# Antibody Fv design against a Burkholderiales ribonuclease regulator domain protein

The target is a regulator of ribonuclease activity B domain-containing protein from Burkholderiales: MTVQAQSPVPREQLEQMFANITKQTKWDMSRPMLWGYFFTNKSRPPLEAAAKELSAQGYKVVNIYLSDKDKPNAPDLWWLHVERVEAHSVESLHSRNTELAAFAKRSRLGAYDGMDVGPVAAVNK

The starting Fv pairs a heavy chain (HC) with a light chain (LC): VH: EVQLQQSGAELVRPGASVKLSCTASGFSIINYRIHWVKQRPEQGLEWIGRINVFGGNPRYAPKFQDKATITADTSSNTAYLQLSSLTSEDTAVYYCTRADRSSEPTMAYWGQGTTLTVSS VL: DIQMTQTTSSLSASLGDRVTISCRASQDIRNLLNWYQQKPDGTVKLLIYYAKKLHSGVPSRFSGSGSGTDYSLTISNLEQEDIATYFCQQGLAFPRTFGGGTKLEIK

This is the structural model for those sequences.
Amino acid sequence: MTVQAQSPVPREQLEQMFANITKQTKWDMSRPMLWGYFFTNKSRPPLEAAAKELSAQGYKVVNIYLSDKDKPNAPDLWWLHVERVEAHSVESLHSRNTELAAFAKRSRLGAYDGMDVGPVAAVNK
Amino acid sequence: EVQLQQSGAELVRPGASVKLSCTASGFSIINYRIHWVKQRPEQGLEWIGRINVFGGNPRYAPKFQDKATITADTSSNTAYLQLSSLTSEDTAVYYCTRADRSSEPTMAYWGQGTTLTVSS
Amino acid sequence: DIQMTQTTSSLSASLGDRVTISCRASQDIRNLLNWYQQKPDGTVKLLIYYAKKLHSGVPSRFSGSGSGTDYSLTISNLEQEDIATYFCQQGLAFPRTFGGGTKLEIK
């Protein structure tokens, strides 16, 4: 059973992101890139459970860490950072964001909080 | 390997501005936070601020809010620290740093430092 | 701002000694404490993060301890290359703040 949830990033913003990367970098976005995906929650244990599920789906778990605070007594916000080497178009990234938002909802996480991208480091095959 | 190569020493007059550079190799700055740190012998290390290069939202320590401007140029893979209205208190070594992507917010990689001398 | 205090500004020790450097935060920083080594030539390296975790490539003779407001860096079996100034730094909240440093010299 698939749970559908609204993507946190509108498609138009993804179009802008790809256009900006094309203008501001020499990256070839048609090739596999290192994509990071981020989730938040008020406590750590649900993120640990989500990390195991995502690892089983082929994501690499990078870290679970406490967010910086604007003030020392601000409420905790925890982050889960996972990553995957893959190619995306605007369309496939939009679909992935929708998929990960639905995952966050059924896993009872606070949010799916977006993605970033960078080039793949040199890797021996 | 990850490296941060900083620009050379600067000798400037009071009241001027200066722009220091920090060029990255082995990674793209668009995916990381770049921090700047000031060091004077009697004051130790002071965090100036940082930039999230993708998203472009610099954050400053209150002491440096009106002194420093942090920018980045992704095409040259370079971060910049501009210091304005220079005084003798700005004489220091300035470091750029990168937080490790896979760990807590830490300054894992440091440039070699740039010495700024403001002579009165 | 969270104030970080290293009360010992300078410390002399002999090769092979066990040395402990202290750092105190003005409030609980929840183990979000880092240790840095600055060599005399100005080179800075991260040694320890999250109070106790050894950064990649750092010799095992370095260790971190503490919690809450009180933290320590320990160097066992002191070597010549450990001549440096050691700084603690809190990562809980902005602005990031550093201790004043502890300069380690070999007798």

Numbering is sequential along each chain, and residues without an HC or LC label are the target's. All structures and binding outcomes here come from modeling, not measurement.

The starting Fv sits on a strand bearing N63 and Y65 and the charged loop that follows it. HC R33 and LC R96 form salt bridges with D68, HC R59 with D70, and LC R30 with D76. CDR-H3 lies against the strand, while CDR-L3 meets K69 and P72. Each variant is compared with the baseline, the best design so far.

## 1. HC S28A and LC A93R

HC S28A with LC A93R is predicted to impair binding severely. HC S28, in CDR-H1, has no stable contact in the baseline, while LC A93, in CDR-L3, rests against P72. The variant cannot be placed reliably, so any explanation is tentative, but a long cationic side chain may fit poorly near K69 and K71.

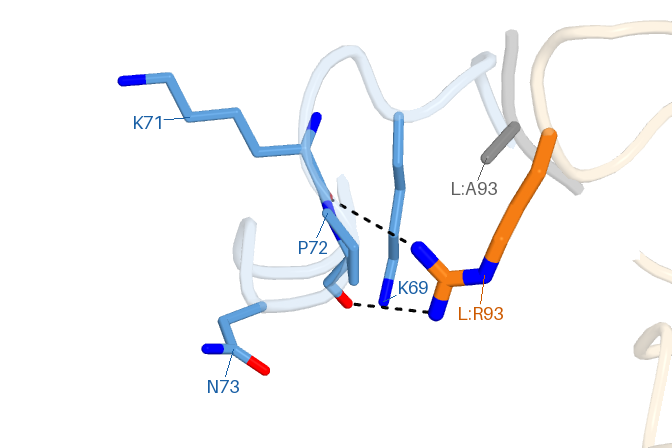
LC A93R beside K69, K71 and P72, with the old side chain gray, the new one orange and target residues blue. Dashes in these pictures mark polar contacts in a single prediction; the text follows the consensus of the predictions, so the two can differ.

## 2. HC N31L and LC F94L

With HC N31L and LC F94L, predicted binding is improved. HC N31 only grazes D116, whereas leucine packs against both D116 and M17, plausibly a useful nonpolar contact. LC L94 gives up the phenylalanine's packing on D68 but keeps the backbone hydrogen bond to K69. Elsewhere, HC R50 gains a salt bridge to D68 and LC L32 meets L66. Both changes enter the baseline.

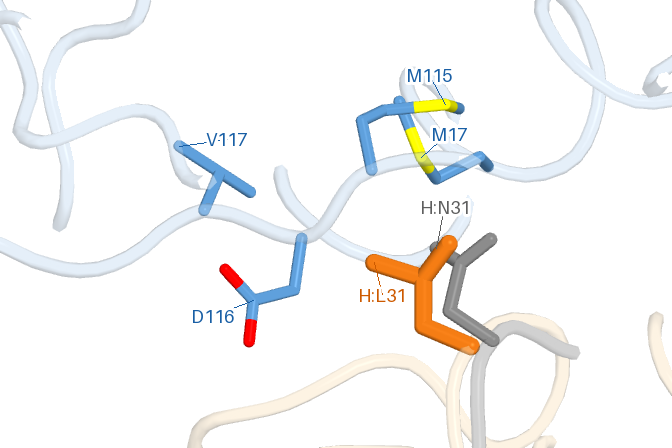
HC N31L near M17 and D116, with the old binder laid onto the new pose.

## 3. LC R30M and LC R96L

The predicted effect of LC R30M and LC R96L is negative. Methionine in CDR-L1 removes a like-charge approach to K69, but also the salt bridge to D76. Leucine in CDR-L3 merely brushes D68, where arginine formed another bridge. Taking polar partners from two aspartates probably costs more than the relieved repulsion returns. The baseline stands.

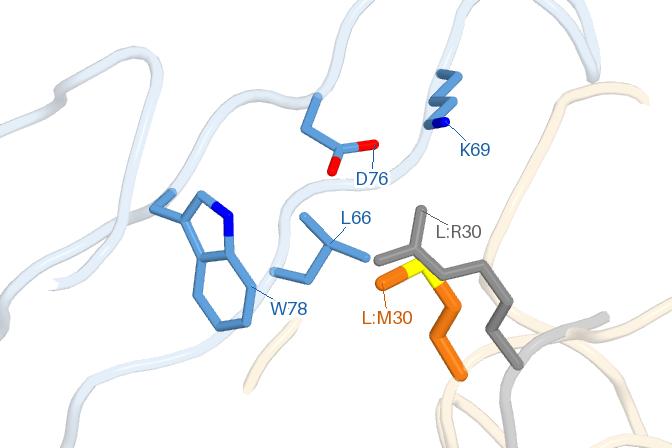
LC R30M among L66, K69, D76 and W78.

## 4. HC E104I and LC L92Y

Together, HC E104I and LC L92Y are predicted to boost binding. LC Y92 keeps the packing and backbone hydrogen bond with K69, and its larger ring also reaches L66. In CDR-H3, isoleucine touches Y65 only lightly, as glutamate did, but may suit an aromatic neighbor better than a charge does. Framework residue HC T74 gains a hydrogen bond to Q16. Both changes are carried forward.

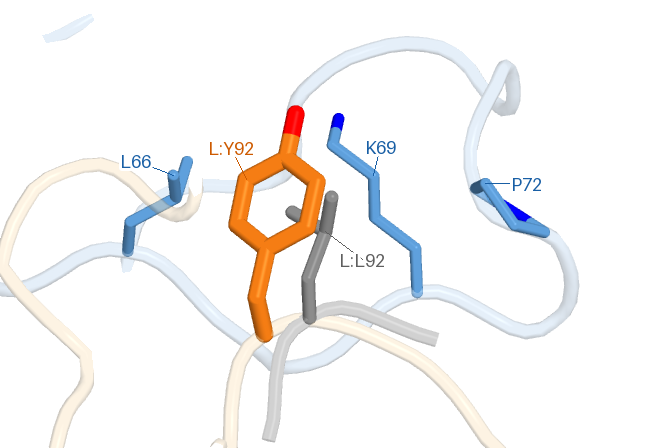
LC L92Y next to L66, K69 and P72.

## 5. HC S28R and LC A93G

Predicted binding is sharply reduced by HC S28R and LC A93G. In the current baseline, HC S28 hydrogen-bonds to Q24 and LC A93 lies against P72; the variant has no dependable pose. Arginine may be a poor match for the helix around Q24, and glycine removes a packing methyl group while allowing more loop flexibility. Either could be responsible, and neither is kept.

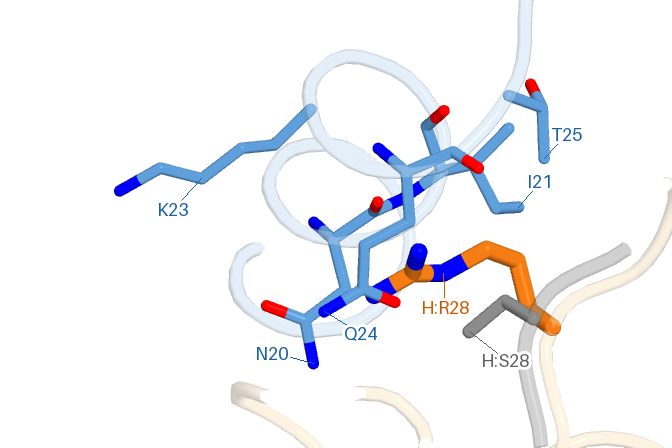
HC S28R near N20, I21 and Q24, with the variant laid onto the earlier design's pose.

## 6. HC S102N and LC A93R

Pairing HC S102N with LC A93R is predicted to diminish binding. Asparagine loses the serine's faint contacts with F38 and D116. LC R93 trades packing on P72 for a position close to the like charge of K69, and both HC I30 and HC T74 lose Q16. Repulsion is a plausible contributor, consistent with variant 1. The baseline is retained.

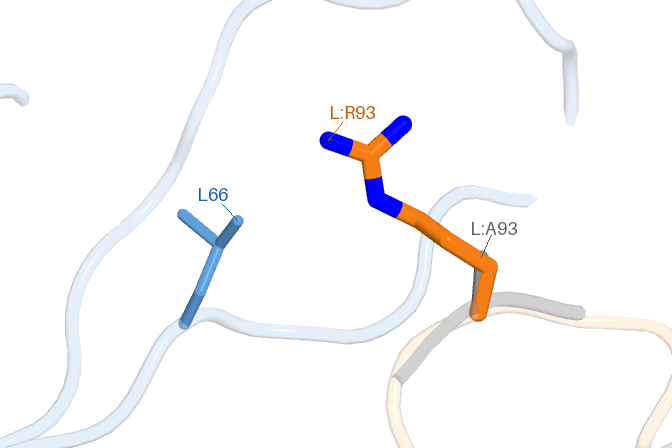
LC A93R and L66, with the old binder laid onto the new pose.

## 7. HC F27L and LC Y92I

HC F27L and LC Y92I have a negative predicted effect. The pose shifts: HC L27 finds M17 and V117, while LC I92 meets P72 in place of L66 and K69, losing the backbone hydrogen bond. HC S28 lets go of Q24, and HC I30 of Q16 and M17. The new contacts apparently fail to repay those lost, and the pair is dropped.

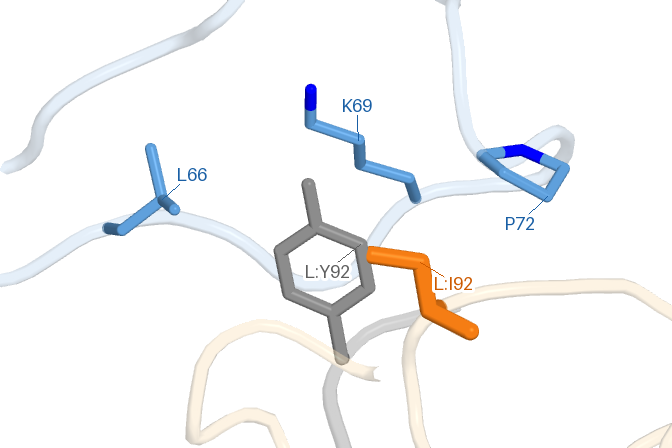
LC Y92I with L66, K69 and P72.

## 8. HC Y32F and HC R59S

After HC Y32F and HC R59S, predicted binding is essentially unchanged. HC Y32 only skims V117, and phenylalanine makes no lasting contact. Serine in CDR-H2 gives up the salt bridge to D70, which suggests that this bridge adds little, perhaps because water competes for both charges. The baseline stays.

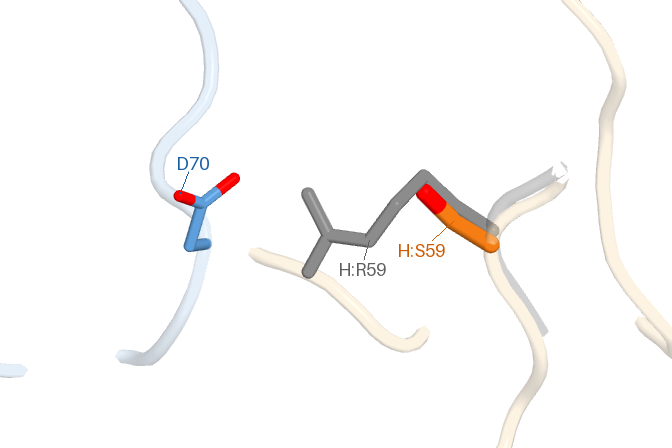
HC R59S opposite D70.

## 9. HC S28I and LC R96Y

The combination of HC S28I and LC R96Y is predicted to improve binding. HC I28 exchanges the hydrogen bond to Q24 for packing against M17, N20 and I21, a largely nonpolar helical patch that should suit isoleucine. LC Y96 replaces its salt bridge to D68 with a hydrogen bond and packing, while HC R33 regains a bridge there. Unlike leucine in variant 3, tyrosine still offers D68 a polar partner. The pair joins the baseline, though their separate contributions are unknown.

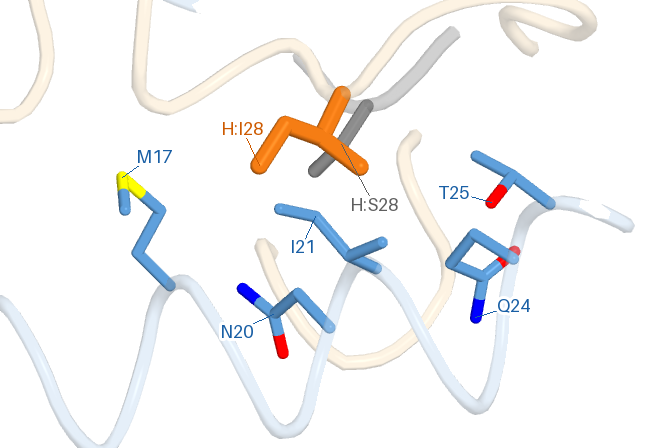
HC S28I alongside M17, N20, I21 and Q24.

## 10. HC G26N and HC R50I

HC G26N plus HC R50I leaves predicted binding about level. HC position 26 grazes W27 before and after. Isoleucine in CDR-H2 loses the salt bridge to D68, while HC Y32 gains a hydrogen bond to D116 and HC P105 meets S67. These gains may compensate, or D68 may have enough partners already. Neither change is adopted.

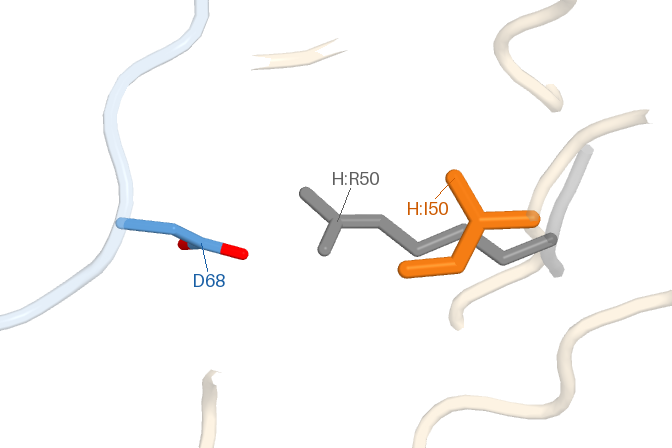
HC R50I facing D68.

## 11. HC G55S and HC I104E

For HC G55S and HC I104E, the predicted effect is negative. HC position 55 has no persistent contact with either side chain. HC I104 now packs against Y65, but the restored glutamate hardly reaches it, and the HC R33 bridge to D68 disappears. Read with variant 4, this suggests a preference for nonpolar over acidic at HC 104, near the acidic D68. The baseline holds.

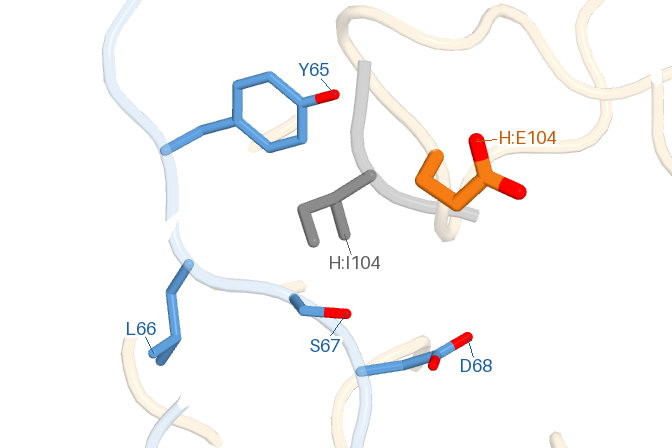
HC I104E by Y65, L66, S67 and D68.

## 12. HC F27Y and HC I28K

Introducing HC F27Y and HC I28K is predicted to diminish binding greatly. Tyrosine loses the phenylalanine's slight contact with W27. Lysine leaves M17, N20 and I21 for Q24 and T25, and the HC R33 bridge to D68 and LC A93 contact with K71 also go. As in variant 5, a long positive side chain seems ill suited to HC 28. Both changes are discarded.

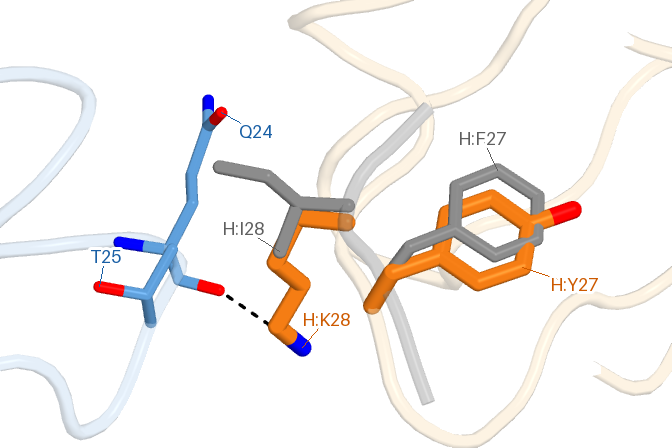
HC I28K and HC F27Y near Q24 and T25, with the old binder laid onto the new pose.

## 13. LC Y50I and LC Y92D

LC Y50I and LC Y92D make little difference to predicted binding. Isoleucine in CDR-L2 loses both packing on Y65 and a hydrogen bond to the L66 backbone. LC D92 no longer packs against K69 but keeps the backbone hydrogen bond, which isoleucine lost in variant 7. LC R30 picks up contacts with S67 and K69, possibly offsetting the losses. The baseline remains.

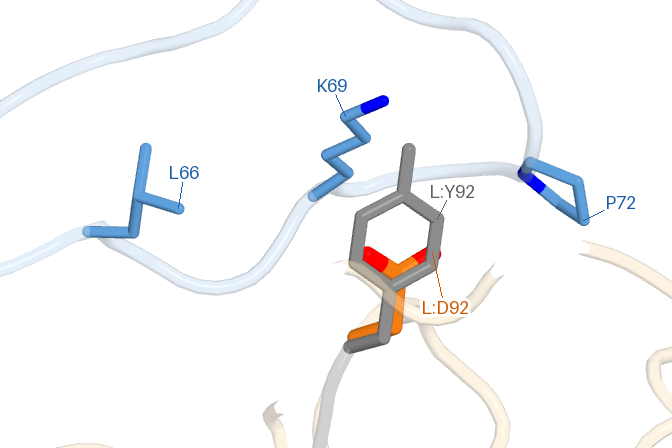
LC Y92D adjacent to L66, K69 and P72.

## 14. HC L31N and HC S102H

With HC L31N and HC S102H, predicted binding is reduced. Asparagine still touches D116 but no longer M17. Histidine turns the serine's glancing contacts into packing against F38 and W79, without a net benefit. Losing M17 is a likely cause, mirroring variant 2, although the histidine could also carry a cost. The pair is not kept.

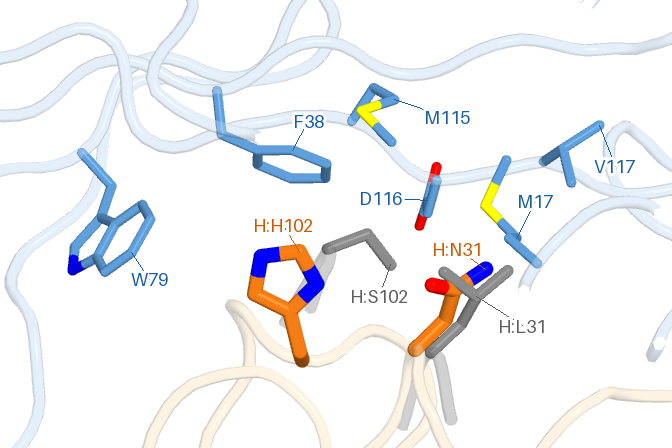
HC S102H and HC L31N among M17, F38, W79 and D116, with the old binder laid onto the new pose.

## The resulting design

Variant 9 is the best overall, with a confidently modeled interface and predicted binding far better than the start. It carries HC S28I, N31L and E104I, and LC L92Y, F94L and R96Y.

Its sequence is: VH: EVQLQQSGAELVRPGASVKLSCTASGFIIILYRIHWVKQRPEQGLEWIGRINVFGGNPRYAPKFQDKATITADTSSNTAYLQLSSLTSEDTAVYYCTRADRSSIPTMAYWGQGTTLTVSS VL: DIQMTQTTSSLSASLGDRVTISCRASQDIRNLLNWYQQKPDGTVKLLIYYAKKLHSGVPSRFSGSGSGTDYSLTISNLEQEDIATYFCQQGYALPYTFGGGTKLEIK

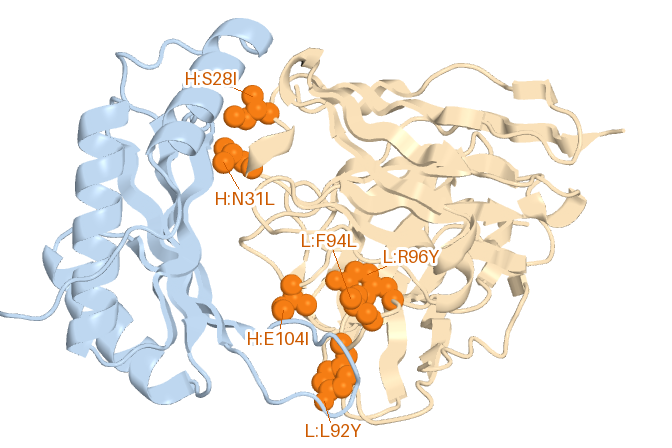
The final complex, with the target pale blue, the binder pale orange and side chains that differ from the start as orange spheres.

## What this target wants

Every change was tested in a pair, so preferences at single positions are inferences. The predictions favor aliphatic side chains at HC 28 and HC 31, covering the helix around M17, and at HC 104, against Y65.

On the charged loop, they favor polar partners for the aspartates: HC R33 and LC Y96 at D68, and LC R30 at D76. The HC R50 and HC R59 bridges appear more expendable. CDR-L3 does best when LC 92 and LC 94 keep their backbone hydrogen bonds to K69, with alanine at LC 93 against K71 and P72.

The predictions argue against lysine or arginine at HC 28, glutamate at HC 104, isoleucine at LC 92, arginine or glycine at LC 93, and making LC 30 and LC 96 both nonpolar.